# Designing a minibinder for a peptidyl-prolyl isomerase

The target is a peptidyl-prolyl cis-trans isomerase from Macrostomum lignano.

Target sequence: MSSGLPSGWSSKVSSKTGRTYYVNDVTKETQWEVPTHPATGDGGHGRGGTVRCLHLLVKHRGSRRPSSWKEQTVTRSQEEAEALVKEFRRRIVSGEASFEQLAELESHCNSAKRGGDLGAFGRGQMQPPFEEAAFALQVGEISDLVYTDSGVHIIKRVA

Starting binder sequence: QKKKEKKEKMKKFLKMIAKIIPGWRPPKFAQEEDEEMDDDVMDMMADLMPPRIIRYFYLFFSQ

Folding the sequences together gives this model.
Amino acid sequence: MSSGLPSGWSSKVSSKTGRTYYVNDVTKETQWEVPTHPATGDGGHGRGGTVRCLHLLVKHRGSRRPSSWKEQTVTRSQEEAEALVKEFRRRIVSGEASFEQLAELESHCNSAKRGGDLGAFGRGQMQPPFEEAAFALQVGEISDLVYTDSGVHIIKRVA
Amino acid sequence: QKKKEKKEKMKKFLKMIAKIIPGWRPPKFAQEEDEEMDDDVMDMMADLMPPRIIRYFYLFFSQ
């Protein structure tokens, strides 16, 4: 009997939670949602699907959460955060530093420990300005400054 | 011990949100079942979630 899953997907039961999850047999990635389309590669060109991005976030006193692993209480102005992110972007674009290295040292998001890597995400999952900027990027491209309730970002699309 | 409690509370939150806002799914970094998933996911979610989700996050995670 067929499993009812699209081609290229497998189901497994989590040993920790007992929940069924799904494995993309091509990429070995997992998800909780029942897949609705056959397993293909990441589809790095799918505009309506997912993207994978890195980001670097600098918070300011107006951020919705003005605290981070780097600074217990963030007091800088938005203008100061902008200046920092502009300089980080300049160094990355010029080749003076890698995005991942600067994100690891300077990003206020906890993804900093992963070089800013957020993994894959789809539409509807992130703050709208972040999503809009991320889905507008070509693979390998770095965004201009992006402003969200959390602060000032730059984003690099990697898939 | 607190890491374990945060992990379980995040799972309960995501289950609740799935019932309240059908069609919203957490980003992949919040869907990891891997034991290496750290408690940083809560902070990443709090910084990246859209406004329509973050208000429930604050309500659920405040005492």
């Amino acid at each position: 009997m067929s499993s009812g899953l699209p081609s290229g997907w497998s189901s497994k039961v989590s040993s920790k939670t007992g929940r069924t999850y799904y494995v993309n047999d091509v990429t070995k990635e997992t998800q909780w949602e029942v897949p609705t389309h056959p397993a293909t590669g990441d589809g790095g060109h799918g505009r309506g699907g997912t993207v994978r991005c890195l980001h670097l976030l600098v918070k300011h006193r107006g951020s919705r959460r003005p605290s981070s692993w780097k600074e217990q209480t963030v007091t800088r102005s938005q203008e100061e955060a902008e200046a920092l992110v502009k300089e980080f972007r300049r160094r990355i674009v010029s080749g003076e530093a890698s995005f991942e290295q600067l994100a690891e040292l300077e990003s206020h998001c906890n993804s900093a420990k992963r070089g800013g890597d957020l993994g894959a995400f789809g539409r509807g999952q992130m703050q709208p300005p972040f999503e809009e900027a991320a889905f507008a990027l070509q693979v390998g491209e770095i965004s201009d400054l992006v402003y969200t309730d959390s602060g000032v970002h730059i984003i690099k699309r990697v898939a | 011990q607190k890491k374990k409690e945060k992990k379980e509370k995040m799972k309960k939150f995501l289950k609740m949100i799935a019932k309240i806002i059908p069609g919203w799914r957490p980003p992949k970094f919040a869907q990891e079942e891997d034991e290496e998933m750290d408690d940083d996911v809560m902070d990443m979610m709090a910084d990246l979630m859209p406004p329509r989700i973050i208000r429930y996050f604050y309500l659920f995670f405040s005492q």

All structures and effects on binding here are a model's predictions, presumably reasonable but not measured.

## The end of helix 2 and the target's basic loop

What happens with M to W at position 49, in the binder loop after helix 2?

Result: Predicted binding is weaker, so the starting design stays. M49 hydrogen-bonds through its backbone to target R64, whereas the variant cannot be placed reliably. The bulky indole may be hard to accommodate in this turn.

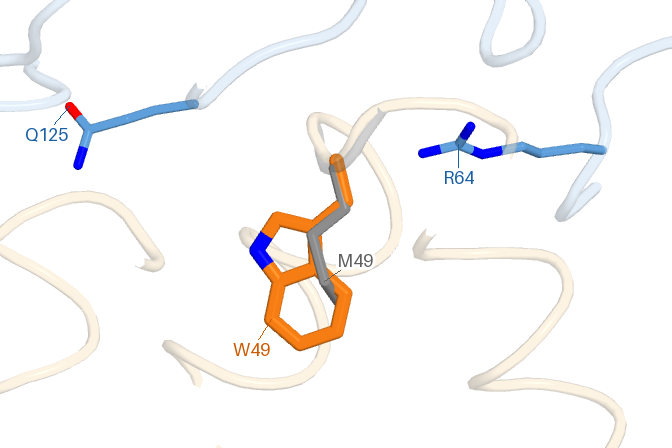
M to W at position 49 near target R64 and Q125, with the old side chain gray, the new one orange and target residues blue. The close-ups each come from a single predicted structure, whose polar contacts are dashed; a bond that most other predictions lack is treated as absent in the text.

How does the binder fare with P to V at loop position 27 and D to F at position 47 in helix 2?

Result: It scores far below the starting design, with no dependable pose. P27 had rested against target Q125 and M126, while D47 formed salt bridges with target K59 and R65. Phenylalanine cannot replace that charge pairing, though either mutation could be responsible.

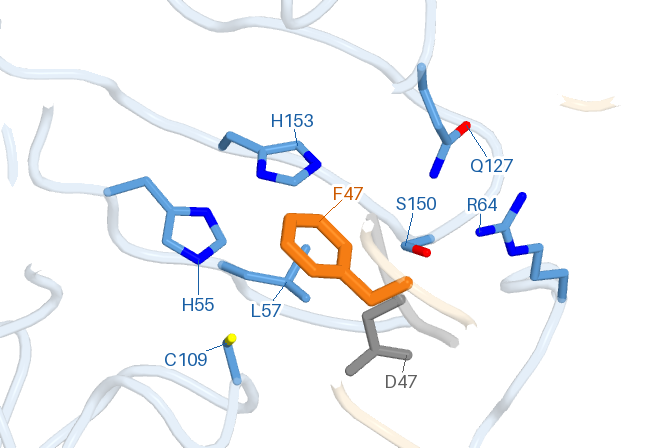
D to F at position 47, overlaid on the earlier pose, with target H55, L57, R64, C109, Q127, S150 and H153.

What about A to E at position 46 in helix 2?

Result: The modelled interaction gets stronger, and E46 is carried forward. Like alanine, it touches target R65 and makes a backbone hydrogen bond to target R64. It also adds a salt bridge to R65, which probably outweighs the loss of binder D43's backbone bond to that arginine.

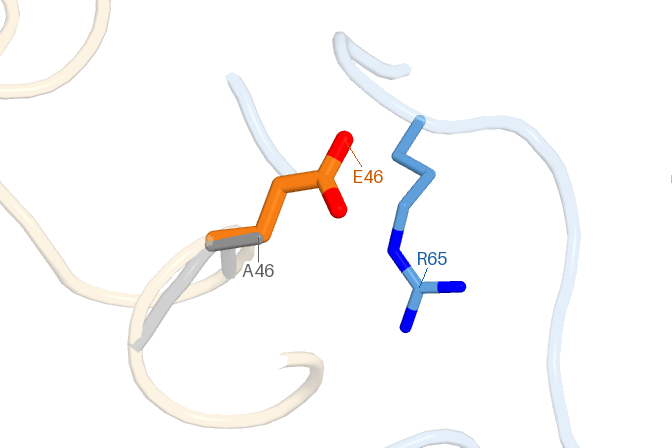
A to E at position 46 beside target R65.

## Helix 2 and its flanking loops

What follows from L to F at position 14, K to E at 28, M to E at 44 and M to L at 49?

Result: This variant scores above the best design so far, and all four mutations are kept. In helix 2, E44 retains methionine's contacts with target C109, N110 and S111 and adds a salt bridge to target R114. Loop residue E28 keeps the backbone pairing with target A120, gaining another hydrogen bond there and contact with neighbouring G119. L49 preserves the bond to target R64, and position 14 in helix 1 still has no lasting contact. The new polar interactions may compensate for hydrogen bonds lost by binder P26, D43 and R52, but no mutation is tested alone.

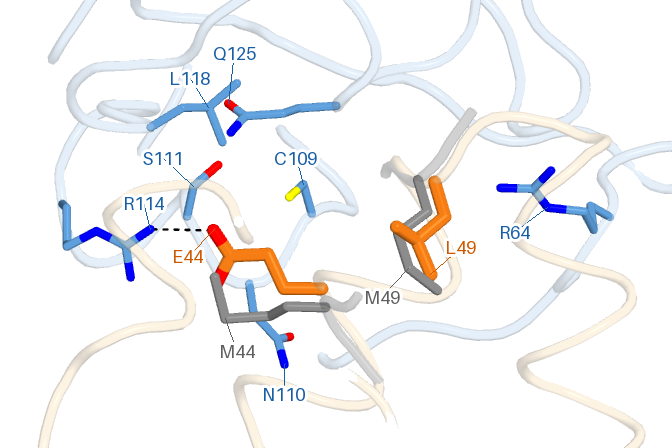
M to E at position 44 and M to L at 49, with the old binder overlaid on the new pose, near target R64, N110, S111 and R114.

How do D to V at position 38 in helix 2 and P to D at 51 in helix 3 affect the design?

Result: Predicted binding is much stronger, making this the best design so far. The contacts do not explain it well. Position 38 has no steady partner before or after, and D51 replaces a marginal proline contact with a negative charge near the target's likewise negative D149. Elsewhere, binder F29 reaches target M126 and binder M37 reaches target K113, while binder E44, L48 and I54 lose some packing.

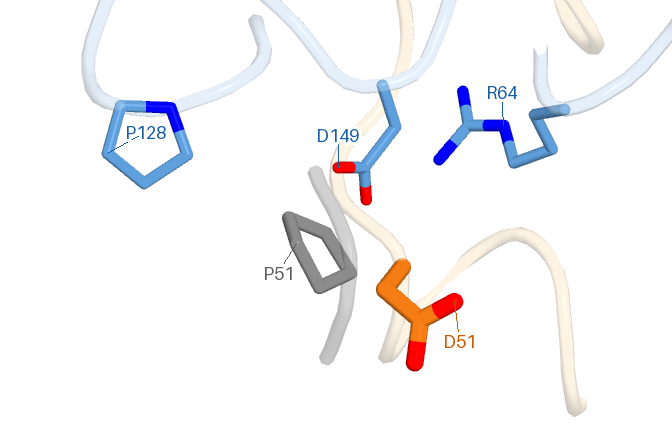
P to D at position 51 near target R64, P128 and D149.

Within helix 2, what is the effect of E to A at position 46 with L to S at 48?

Result: The modelled interaction gets much weaker, and both mutations are dropped. Both positions keep their backbone hydrogen bonds, but small, polar serine loses leucine's packing against target L118 and F130. Uncovering that hydrophobic patch probably adds to the cost of undoing the earlier gain at 46.

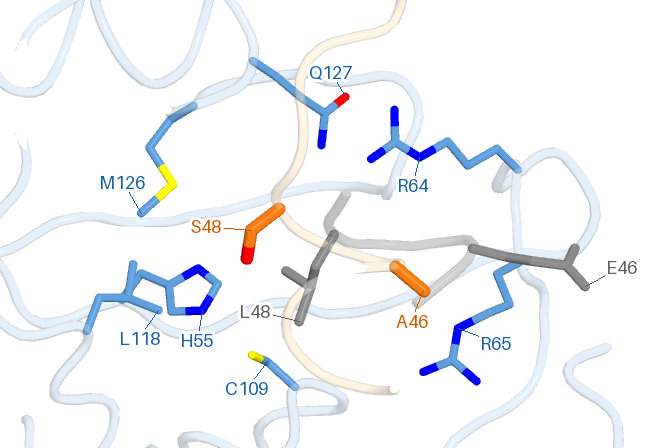
L to S at position 48 and E to A at 46, with target residues including R64, R65, L118 and Q127.

What comes of P to T at position 26, F to L at 29, D to S at 47 and L to F at 49?

Result: The variant scores far below the best design so far. S47 keeps the backbone bonds to target Q127 and S150 but loses the salt bridges to target K59 and R65. L29 meets target R114 instead of L118 and M126, T26 loses proline's faint touch on target Q125, and binder P27 loses its packing. F49 gains contact with target Q125 and M126, apparently too little to offset the missing charge and shifted loop.

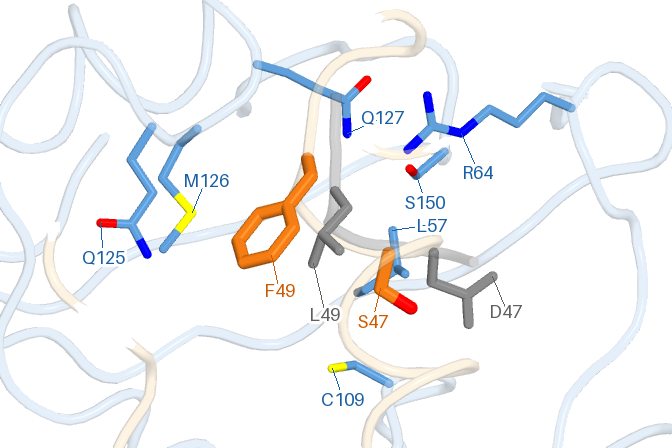
D to S at position 47 and L to F at 49, with target residues including R64, Q125, M126, Q127 and S150.

## Helix 1 and the central interface

In helix 1, what do E to K at position 8 and I to M at 17 do?

Result: Predicted binding is about the same, and neither is adopted. These positions make no consistent target contact in either design, which may be why even a charge reversal passes unnoticed.

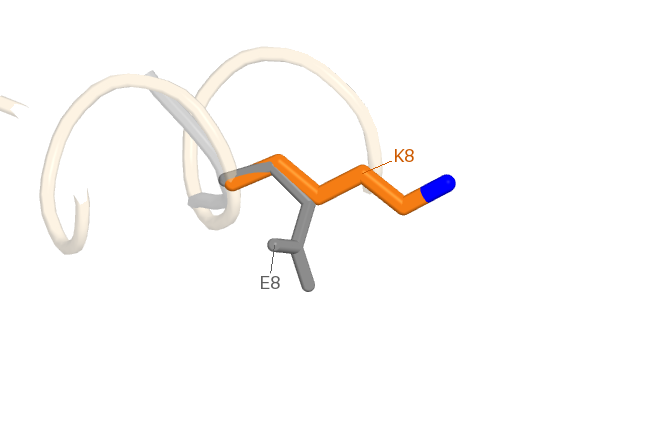
E to K at position 8, with no target residue near enough to draw.

How about E to A at position 28, D to Y at 40, E to K at 46 and D to W at 47?

Result: The modelled interaction becomes far weaker, and the binder's placement is uncertain. The mutations remove acids that engaged target A120 (from position 28), K113 (from 40), R65 (from 46 and 47) and K59 (from 47). Losing so much negative charge plausibly suits this basic surface poorly, and tryptophan may also crowd it.

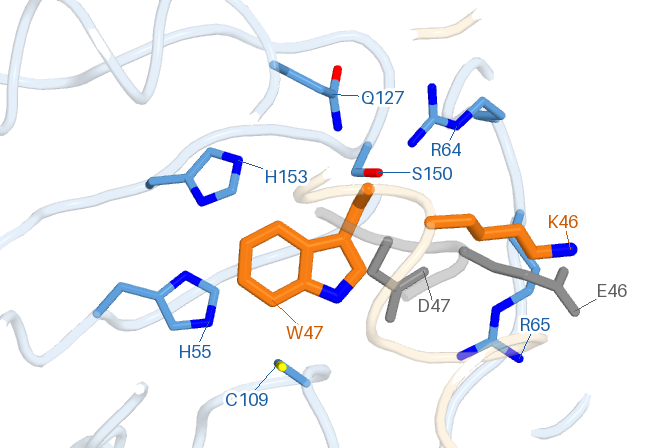
D to W at position 47 and E to K at 46, overlaid on the earlier pose, with target residues including R64, R65, Q127 and S150.

Where do P to S at position 27, F to Y at 29, D to Y at 40 and E to R at 46 leave the design?

Result: It scores far below the best design so far. S27 only grazes the target where proline lay against Q125 and M126. Y29 keeps target L118 but trades M126 for R114, D117 and G119. Y40 loses the salt bridge to target K113, and R46 keeps its contacts while bringing positive charge to target R64 and R65. Looser loop packing and poorer charge matching may both contribute.

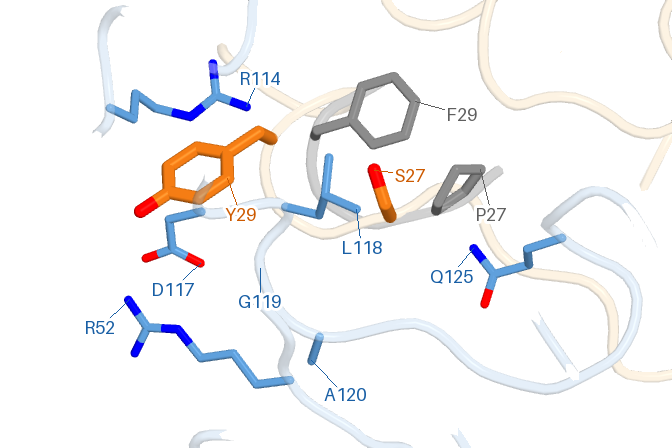
F to Y at position 29 and P to S at 27, with target residues including R114, L118, A120 and Q125.

What happens with P to N at position 26 and E to D at 44?

Result: Predicted binding is far weaker, and no trustworthy pose emerges. P26 only brushed target Q125, while E44 lay against target N110 and S111 and paired with R114. Aspartate may be too short to do the same, although losing proline's stiffness in the loop could also matter.

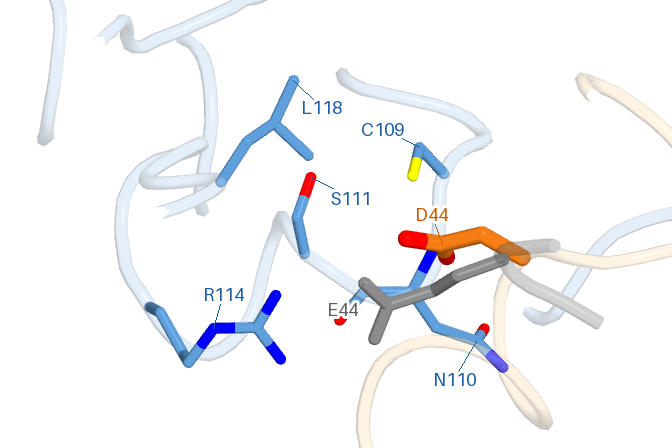
E to D at position 44, overlaid on the earlier pose, with target C109, N110, S111, R114 and L118.

And with P to H at position 27, L to I at 48, L to T at 49 and P to F at 50?

Result: The modelled interaction weakens greatly, leaving the pose unresolved. Both prolines had sat against target Q125 and M126, and L48 against target L118 and F130. Isoleucine and phenylalanine are still hydrophobic, so shape may matter here, but the four effects cannot be separated.

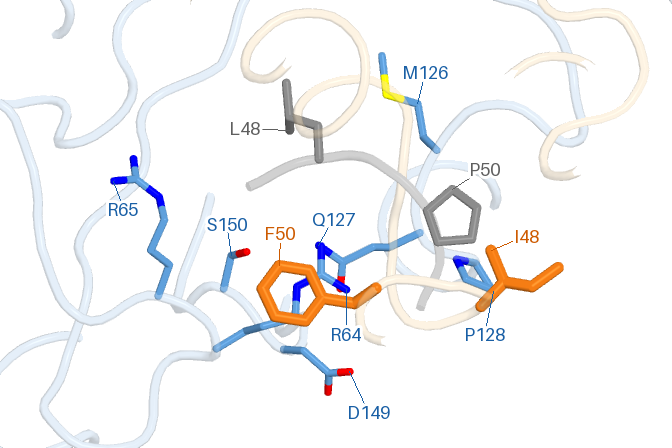
L to I at position 48 and P to F at 50, overlaid on the earlier pose, with target residues including M126, Q127 and P128.

## Helix 3 and the rim of the interface

What is the effect of K to E at position 2 in helix 1 and Y to R at 58 in helix 3?

Result: The variant scores about level with the best design so far, which stays. Position 2 has no stable contact either way, and R58 merely skims target R64, where tyrosine by now had no steady hold.

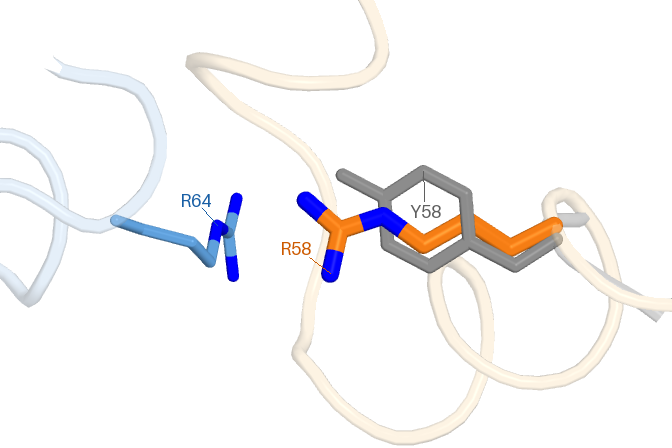
Y to R at position 58 near target R64, with the old binder overlaid on the new pose.

How does L to A at position 59, also in helix 3, fare?

Result: Predicted binding hardly changes, and L59 stays. Neither side chain engages the target consistently, so trimming this one presumably takes little from the interface.

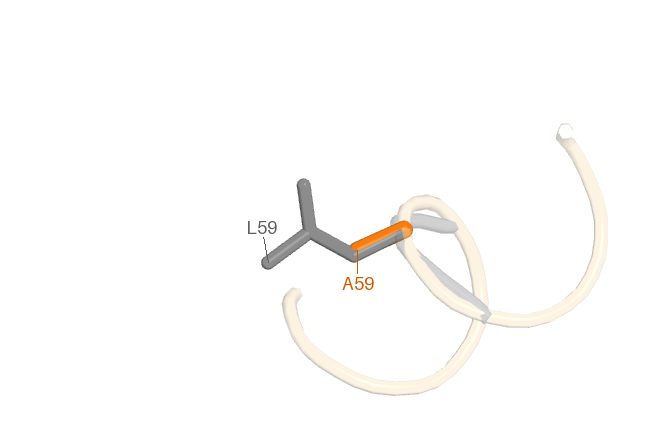
L to A at position 59, with the old binder overlaid on the new pose and no target residue near enough to draw.

What about D to L at position 43 in helix 2 with D to N at 51?

Result: The modelled interaction is essentially unchanged, and the pair is not kept. L43 gives up the salt bridge to target R65 but lies against R65 and N110. N51 replaces a like-charge pairing with hydrogen bonds to target R64 and D149, while binder M37 and D40 lose contacts. Gains and losses may cancel.

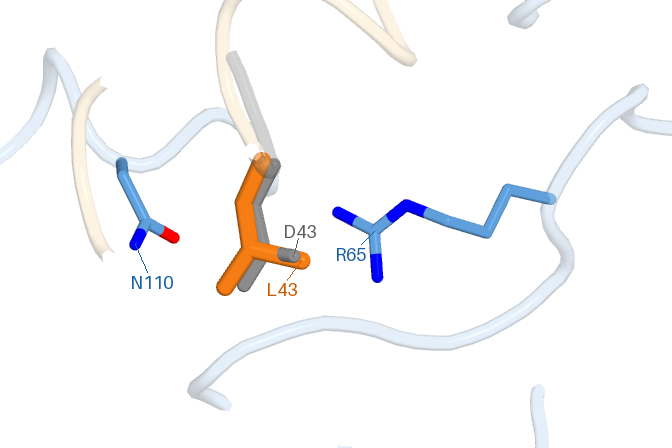
D to L at position 43 beside target R65 and N110.

What do D to Q at position 40 and D to T at 43 do?

Result: This variant scores about the same as the best design so far and is set aside. The salt bridges from these positions to target K113 and R65 disappear, though Q40 keeps a backbone bond to target N110 and binder E44 gains a hydrogen bond to target S111. These two bridges therefore seem dispensable.

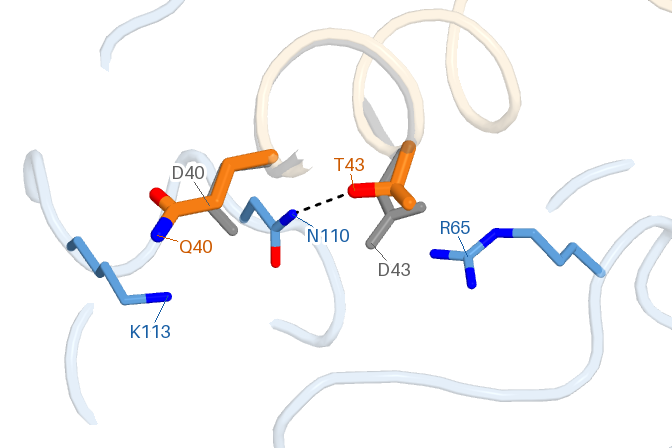
D to Q at position 40 and D to T at 43, with target R65, N110 and K113.

## The loop around position 28 and the charged contacts

How does the binder respond to E to V at position 28 and D to G at 47?

Result: Predicted binding is much weaker, with no reliable placement. Valine cannot reproduce E28's side-chain hydrogen bond to target A120. Glycine offers no charge to target K59 and R65 and may loosen helix 2. Every variant lacking D47 has scored far lower, which suggests an anchor, although it is never mutated alone.

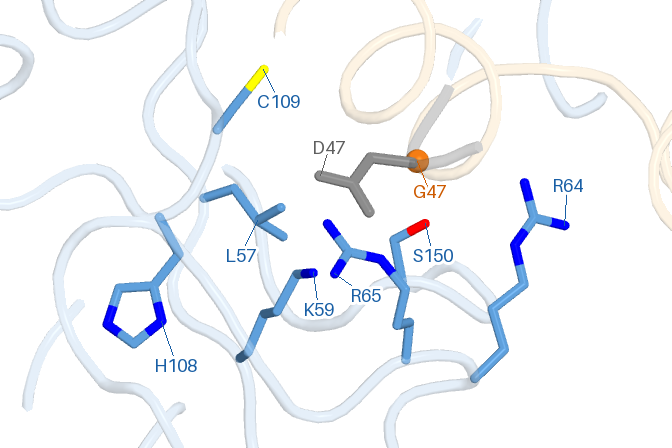
D to G at position 47, with target residues including K59, R64, R65 and S150.

What follows from P to T at position 26, E to L at 28, D to N at 43 and D to R at 51?

Result: The variant scores below the best design so far. L28 pairs its backbone with target L118 instead of A120, T26 has no steady partner, and binder P27 and F29 lose packing. N43 touches target R65 without the salt bridge. R51 gains a bridge to target D149 but sits near the target's positive R64. The rearranged loop may cost more than the new contacts return.

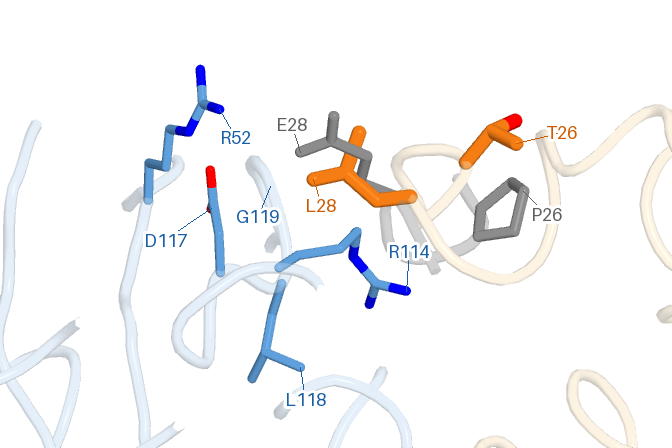
E to L at position 28 and P to T at 26, with the old binder overlaid on the new pose, near target R52, R114, D117, L118 and G119.

## The whole interface

The overall best design scores far above the start and has a confidently predicted interface. It carries L to F at position 14, K to E at 28, D to V at 38, M to E at 44, A to E at 46, M to L at 49 and P to D at 51.

Final sequence: QKKKEKKEKMKKFFKMIAKIIPGWRPPEFAQEEDEEMVDDVMDEMEDLLPDRIIRYFYLFFSQ

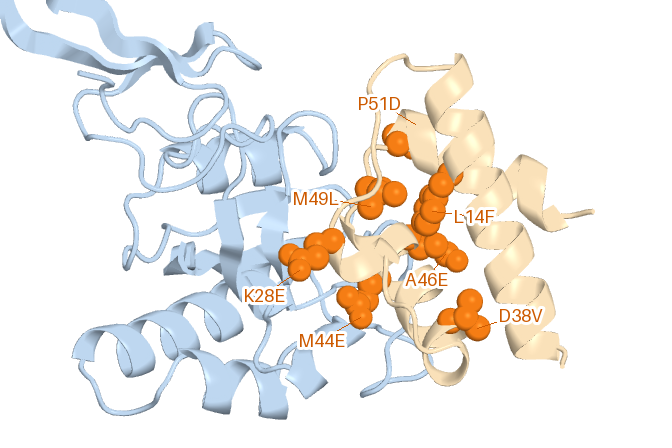
The final complex, with the target pale blue, the binder pale orange and side chains that differ from the start as orange spheres.

The predictions favor acidic side chains along helix 2: aspartate at 47 for target K59 and R65, glutamate at 46 beside target R65, and glutamate at 44 for target R114. Only E46 shows its benefit in isolation, and its salt bridge does not persist in the final model. They also favor leucine at 48 against target L118 and F130, prolines at 27 and 50 against target Q125 and M126, and phenylalanine at 29 against target L118 and M126, with glutamate at 28 tying the loop to target A120.

The tested positions in helix 1, along with 58 and 59, appear tolerant, and 40, 43 and 51 accept some neutral replacements. The predictions disfavor tryptophan at 49, as well as combinations that remove the charge at 47, shorten the acid at 44, put a positive residue at 46, replace the leucine at 48 or displace the loop at 27 to 29.